Biochemist: How does a small protein grip a surface where exposed hydrocarbon and aromatic rings lie among charged side chains and open backbone groups?

Structural biologist: That is the problem posed by this NodB homology domain-containing protein from a Candidatus Rokubacteria bacterium. All structures and binding outcomes here are computed, not measured.

Biochemist: The target sequence is: MAARELTLGGTPVLIYHGLGAVVPADVDDREGKYWVSPASFGRQLAMIREGGHRVVRLYDFWTDDGDERLGRPPVVLTFDDGRATDYEIAFPLLLAAGVGAEFFLNTATIGQPGHLTWDQVVEMHRAGMSFQSHAHDHVVLPRLPPQLLRDELSTSKRLIEDRVGRGVDFLAAPYGLLDRRLVDTAREVGYQAVCSSLGWPARRGGTVVNRIVVYRGTTDARFAAILGRQPSGYLPGIARTALTYLPKRVLLRLRPEQLGAQLTAGDP

The starting minibinder is: MDELIKELKKFGEKKLVAFLSTFSGFFSEKQINKLVTAFKEAVNESDPEKQAEKLAKFLKLLDKAFSSFDERFDDD

Structure prediction before any mutation:
Amino acid sequence: MAARELTLGGTPVLIYHGLGAVVPADVDDREGKYWVSPASFGRQLAMIREGGHRVVRLYDFWTDDGDERLGRPPVVLTFDDGRATDYEIAFPLLLAAGVGAEFFLNTATIGQPGHLTWDQVVEMHRAGMSFQSHAHDHVVLPRLPPQLLRDELSTSKRLIEDRVGRGVDFLAAPYGLLDRRLVDTAREVGYQAVCSSLGWPARRGGTVVNRIVVYRGTTDARFAAILGRQPSGYLPGIARTALTYLPKRVLLRLRPEQLGAQLTAGDP
Amino acid sequence: MDELIKELKKFGEKKLVAFLSTFSGFFSEKQINKLVTAFKEAVNESDPEKQAEKLAKFLKLLDKAFSSFDERFDDD
């Protein structure tokens, strides 16, 4: 039918979180849906290759002048949160597949239990992995006062750049909550763009780079539809995102002192 | 395709408005109204061929909205 025959423009930019055959016992039920099995991740890498896609760096996609390396549609792989499974599971699988990925770090958690260490970040970077910012703390960025927002974004960028020796160009906001002020502030402190979780293909050169989450329950058929930029791969994800955004809209309405308490709590 | 329409019907207009309004800094009120109108026209159409055309219209509007974040500065 017409909707099934439409191929969306743009490029799939995929979001992964933790990887594991089982969801860790200390992971909340709501977070567990983000944990993709190593077997599924391996199949997804194979599907990308067999479908004729090229895995590219986010910056290369974002700055490309449109030639697509002559006819191979790009895909970008991204991981949020800087989890220990990025090193323990994703990194070996990515190396075996001969591809890289973008890892968005929450820099306050580096070195903490369940998260990457800086030594692991450096090792992964030397092997061709890319690192980007997930801010410093685990907080709702659009509600921060202006100076605190600038401090969050600049601290994260500086800490990562100091360790890897490469520019950090992209920010993904915690909880996926962003607004125009966040995007503008990110550019003022030196980011090129902010990555969303709106579940839509990304366009080159914009100030917002759309991304789509791969869930534990994402079927092979749904993943193929995402790669093929078919509406059926993206529209159900928008519906699910709307269900999570209703609670997030409450967070955006909190008074500054309530947001400050959240910033100092430090809880997941 | 019928599964996609089922999912959109479960989602409903109110949740679409809530989603788009969360990002009101990126979507103008005019864009939101256009998207909601196109969504309702597609979901409420009973003729399969006309429904497919209306869904395609909705998808084109949605793609434009997601792809034109920068262009909003020029829209007023």

Each trial is compared with the reference, the best design so far. What does p.Leu62Glu + p.Ser67Asn do?

Structural biologist: Predicted affinity decreases. In the binder's fourth helix, Leu62 rests against target Trp200 and Ser67 hydrogen-bonds to target Arg203. The variant has no reliable pose, though a carboxylate plausibly suits that indole poorly.

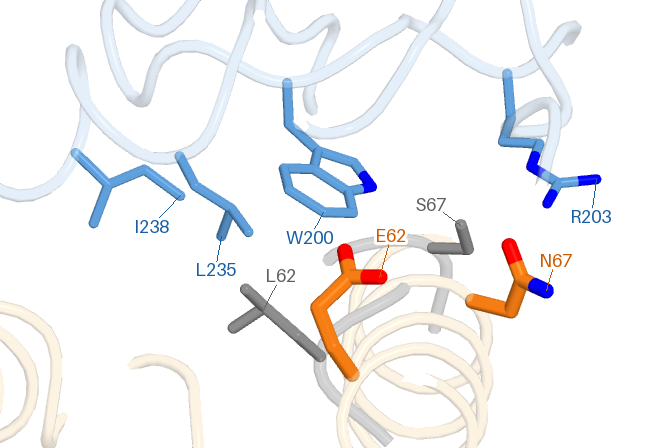
p.Leu62Glu + p.Ser67Asn is overlaid on the earlier pose near target Trp200 and Arg203, with old side chains gray, new ones orange and target residues blue. Throughout, dashed lines are the polar contacts of just the one model drawn; the text counts only contacts that most of the models share.

Biochemist: And p.Asp63Glu + p.Asp70Tyr?

Structural biologist: The variant is less likely to bind, by the model. Binder Asp63 hydrogen-bonds to target Trp200 and forms a salt bridge with Arg203, while Asp70, in the tail, hydrogen-bonds to target Thr207. Longer side chains may spoil this geometry, but the new pose is too uncertain to tell.

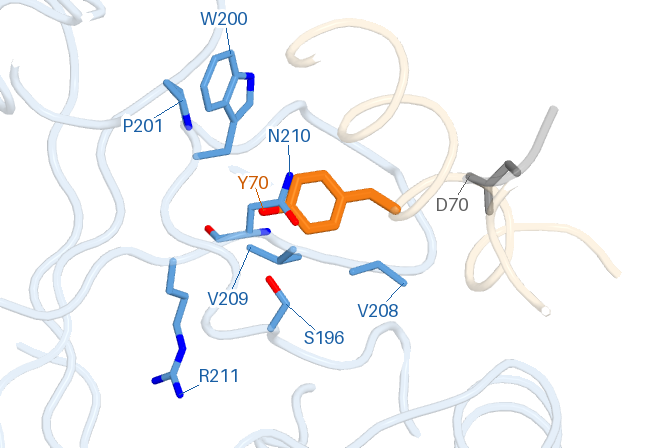
p.Asp70Tyr is overlaid on the earlier pose near target Trp200, Val208 and Asn210.

Biochemist: What about p.Glu7Gln + p.Phe69Met?

Structural biologist: Predicted affinity increases, making this the reference. Gln7, in the first helix, meets target Pro236, which glutamate only grazed. Met69 keeps phenylalanine's contacts with target Leu198 and Val208 and adds a backbone hydrogen bond to Arg180. Binder Glu71 also bonds to Arg180, and binder Arg72 pairs with target Asp184. Flexible methionine may let the tail settle, though neither mutation is tested alone.

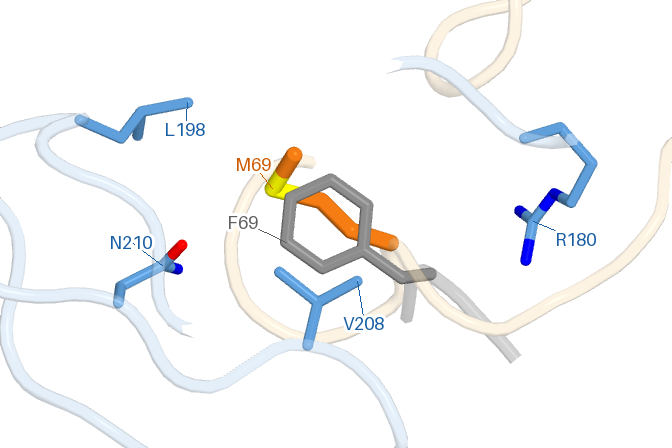
p.Phe69Met is shown with target Arg180, Leu198 and Val208.

Biochemist: How does p.Phe26Leu + p.Leu62Tyr fare?

Structural biologist: Predicted affinity holds about level, so the reference stays. Loop residue Leu26 keeps target Leu178, Asp179 and Arg180 but loses Val183. Tyr62 adds target Ile238 to its Trp200 contact. Both positions seem to tolerate another large hydrophobic group.

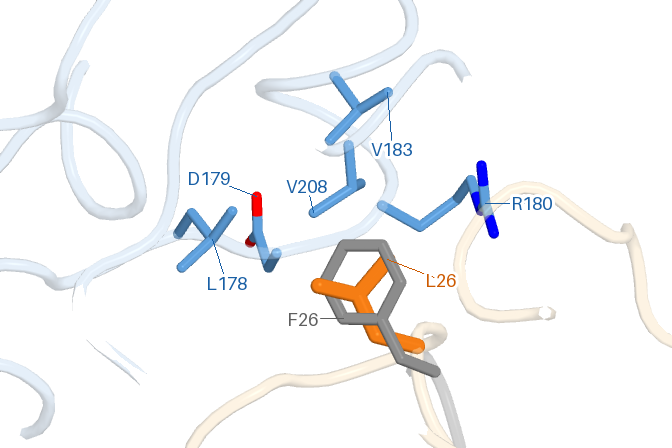
p.Phe26Leu is shown with target Leu178, Asp179, Arg180 and Val183.

Biochemist: Take p.Leu62Arg + p.Phe66Gln.

Structural biologist: Predicted affinity decreases sharply, and no dependable pose emerges. In the reference, both positions cover target Trp200, with Phe66 also reaching Leu198 and Ile238. Two polar replacements probably leave that greasy patch without a partner.

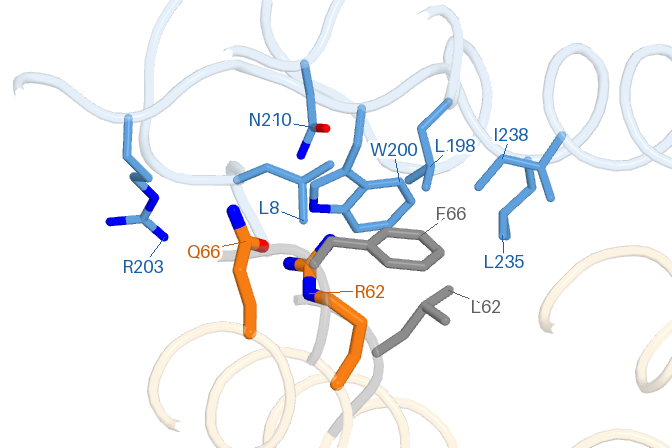
p.Leu62Arg + p.Phe66Gln is overlaid on the earlier pose near target Leu198, Trp200 and Ile238.

Biochemist: What happens with p.Thr22Val + p.Phe66Tyr?

Structural biologist: It is about as likely to bind, by the model, and is not kept. Val22, in the second helix, touches target Tyr245 and Arg249 as threonine does. Tyr66 preserves the ring's hydrophobic contacts and hydrogen-bonds to the backbone of target Leu198, but the backbone bond to Asn210 goes.

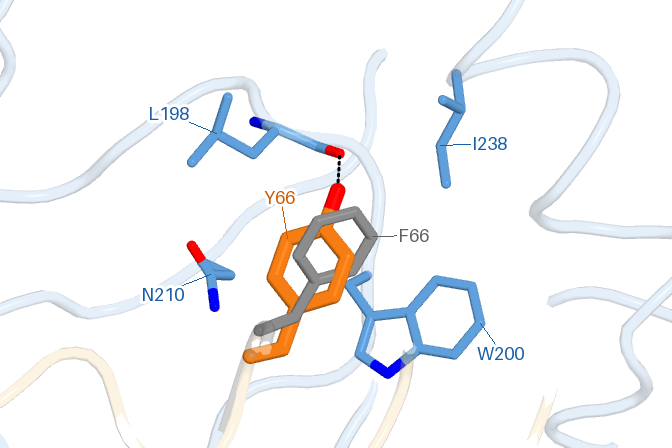
p.Phe66Tyr is shown with target Leu198, Trp200, Asn210 and Ile238.

Biochemist: And p.Phe11Ile + p.Thr22Trp?

Structural biologist: Predicted affinity hardly moves, and the reference stands. Ile11, in the first helix, keeps target Ala239 but loses Ile238 and Ala242. Trp22 gives up target Arg249 and spreads across Leu177, Tyr245, Pro247, Lys248 and Leu251. A wider footprint need not improve the prediction.

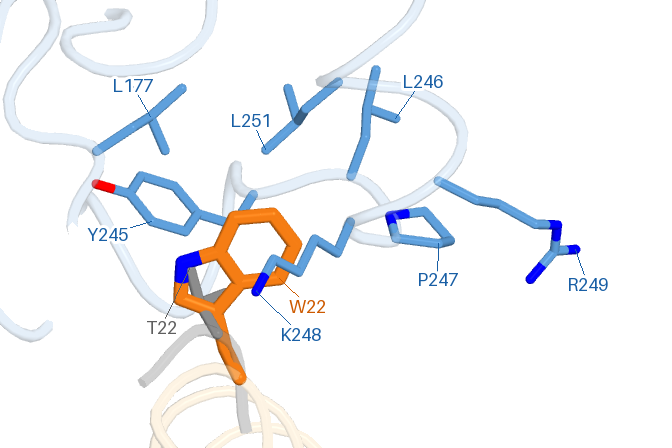
p.Thr22Trp is shown with target Leu177, Tyr245, Pro247, Lys248 and Leu251.

Biochemist: What of p.Met1Ile + p.Ala52Arg?

Structural biologist: There is no real change in predicted affinity, so both are dropped. The original residues merely brush the target's N-terminus. Ile1 skims target Leu6 and Arg52 leans on Ala2, at an edge that appears to matter little.

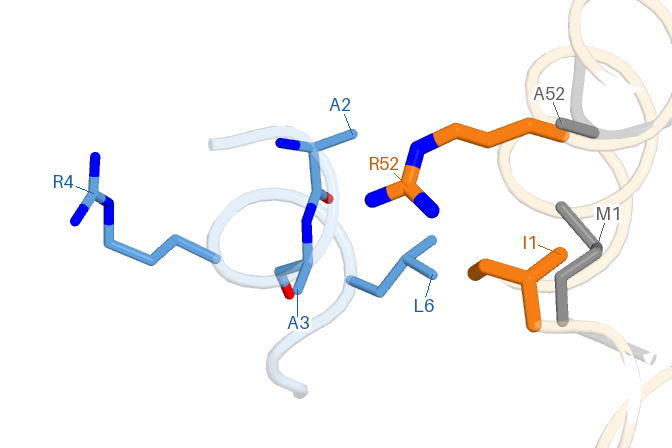
p.Met1Ile + p.Ala52Arg is shown with target Ala2, Ala3, Arg4 and Leu6.

Biochemist: How about p.Phe66Leu + p.Glu71Arg?

Structural biologist: Predicted affinity is roughly unchanged, as the reference remains. Leu66 loses target Leu198 and Ile238 but retains Trp200 and the Asn210 bond, so a ring seems optional. Position 71 bonds to target Arg180 through its backbone, which may explain why charge reversal is tolerated.

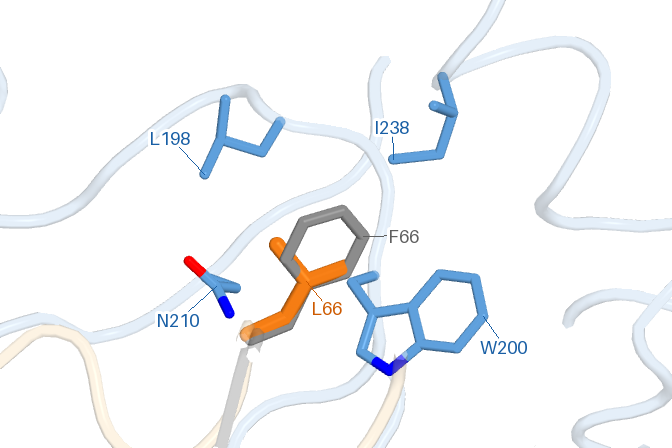
p.Phe66Leu is shown with target Leu198, Trp200, Asn210 and Ile238.

Biochemist: Consider p.Phe26Arg + p.Leu62Thr.

Structural biologist: This variant is far less likely to bind, by the model. Thr62 still touches target Trp200, but Arg26 abandons phenylalanine's pocket for Leu198. The pose shifts, and the tail loses its bonds to target Arg180 and Asp184. Arginine may be unwelcome beside Arg180, although the smaller threonine could contribute.

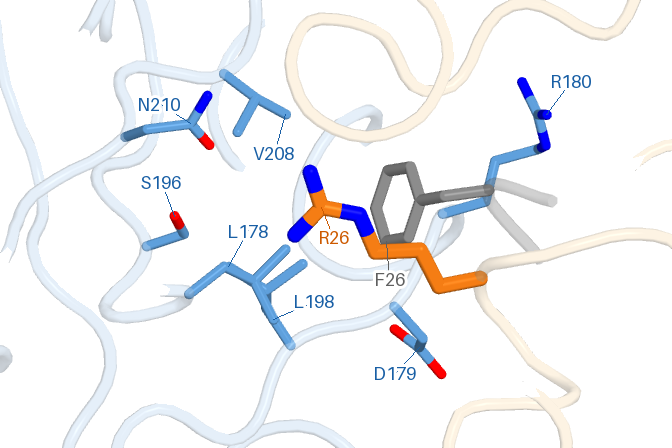
p.Phe26Arg is shown with target Leu178, Asp179, Arg180 and Leu198.

Biochemist: And p.Phe23Asp + p.Asp70Leu?

Structural biologist: Predicted affinity decreases. Loop position 23 exchanges target Leu178, Leu198 and Tyr245 for a salt bridge with Arg253. Position 70 moves from target Thr207 to Arg203 and Val208, and binder Phe66 and Met69 lose backbone hydrogen bonds. The new ion pair apparently cannot compensate.

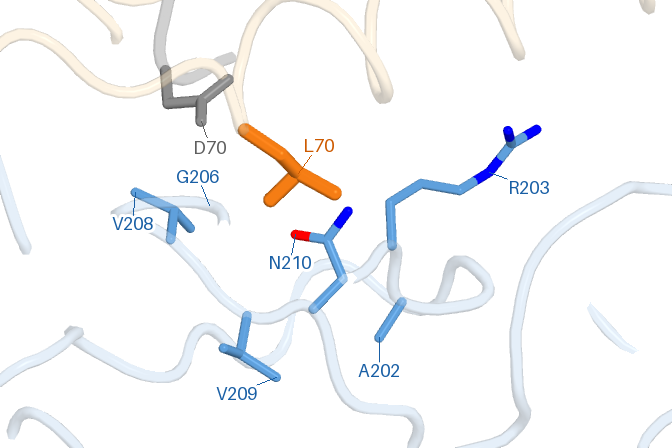
p.Asp70Leu is shown near target Arg203, Gly206 and Val208, with the old binder overlaid on the new pose.

Biochemist: What does p.Ala56Val + p.Phe66His do?

Structural biologist: It is less likely to bind, by the model. Val56, in the fourth helix, loses alanine's faint contacts with target Ala2 and Leu6. His66 keeps only Trp200, surrendering Leu198, Ile238 and the Asn210 bond. Since leucine is tolerated there, histidine's polarity is a likelier problem than its size.

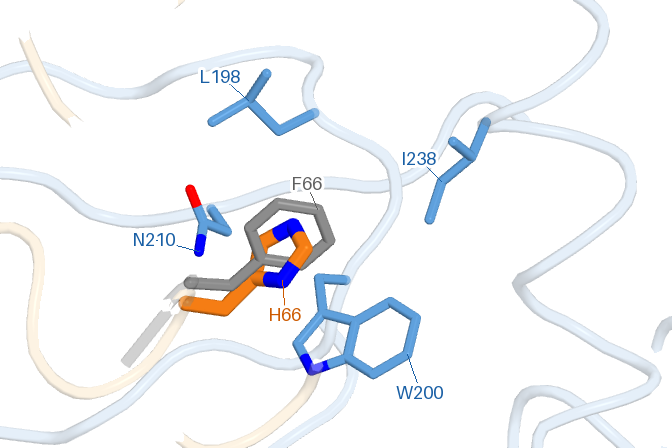
p.Phe66His is shown with target Leu198, Trp200, Asn210 and Ile238.

Biochemist: What about p.Phe11Leu?

Structural biologist: Predicted affinity increases, and this becomes the reference. Leucine keeps target Ala239 while losing Ile238 and Ala242, just as isoleucine does, so contacts do not explain the gain. Leucine's greater preference for helices might help.

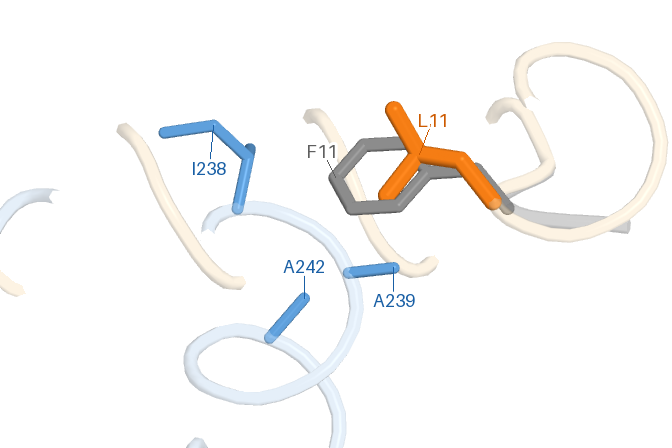
p.Phe11Leu is shown with target Ile238, Ala239 and Ala242.

Biochemist: How does p.Phe19Tyr + p.Ser67Ala fare?

Structural biologist: The variant is more likely to bind, by the model, and both mutations carry forward. Tyr19, in the second helix, retains target Leu198, Ile238, Thr241 and Ala242, adds Tyr245, and hydrogen-bonds to the Leu198 backbone. Ala67 still touches target Arg203 but loses serine's hydrogen bond. Tyrosine plausibly supplies a polar anchor while preserving the ring's fit, though its share is not isolated.

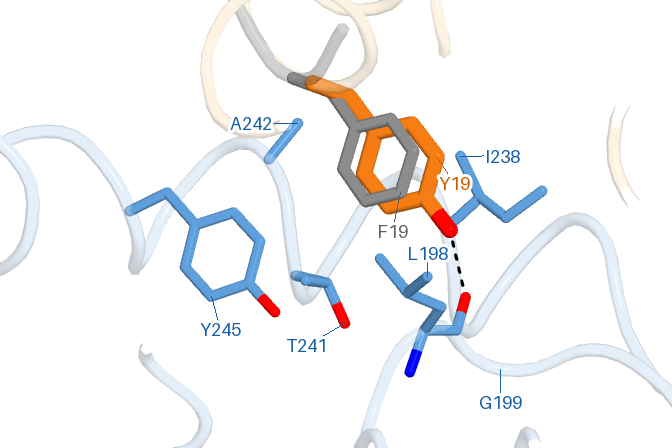
p.Phe19Tyr is shown with target Leu198, Ile238, Thr241 and Tyr245.

Biochemist: And p.Phe23Asn + p.Glu29Lys?

Structural biologist: Predicted affinity increases, giving a new reference. Asn23 gives up target Leu198 but hydrogen-bonds to Tyr245 and the Leu178 backbone. Nearby, binder Thr22 bonds to target Arg249, and binder Ser24 to the Arg180 backbone. Unlike aspartate, the neutral amide can donate as well as accept, which may suit this spot. Position 29, in the third helix, makes no lasting target contact either way, but a charge effect remains possible.

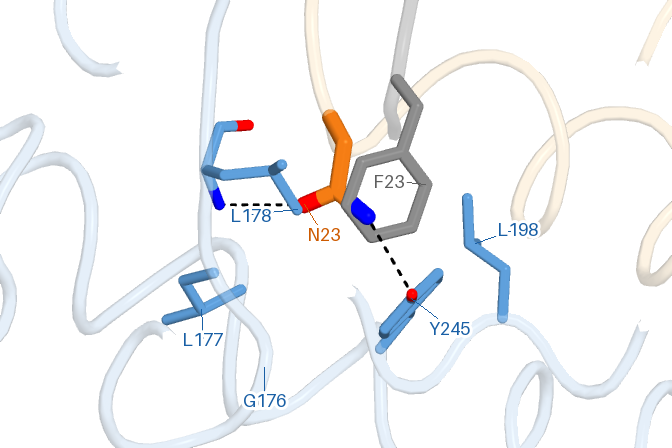
p.Phe23Asn is shown with target Leu178, Leu198 and Tyr245.

Biochemist: Which design is best overall?

Structural biologist: This latest reference, with a confidently modelled interface and far higher predicted affinity than the start. It carries p.Glu7Gln + p.Phe11Leu + p.Phe19Tyr + p.Phe23Asn + p.Glu29Lys + p.Ser67Ala + p.Phe69Met.

Its sequence is: MDELIKQLKKLGEKKLVAYLSTNSGFFSKKQINKLVTAFKEAVNESDPEKQAEKLAKFLKLLDKAFASMDERFDDD

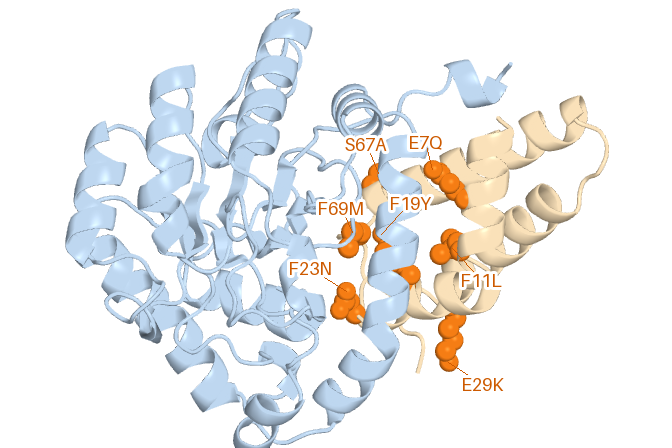
The final complex shows the target in pale blue, the binder in pale orange and side chains that differ from the start as orange spheres.

Biochemist: So what does this target want?

Structural biologist: The predictions favor large hydrophobic side chains at binder positions 62 and 66 over target Trp200, and at 26 beside target Leu178 and Val183. They favor leucine at 11, glutamine at 7 and methionine at 69, along with neutral hydrogen bonders that reach the target's backbone: tyrosine at 19 and asparagine at 23. Binder Asp63 and Asp70 seem worth keeping for target Arg203 and Thr207, while position 22 is permissive. They disfavor charged or small polar residues at 26, 62 and 66, and aspartate at 23, although most of these lessons rest on paired mutations.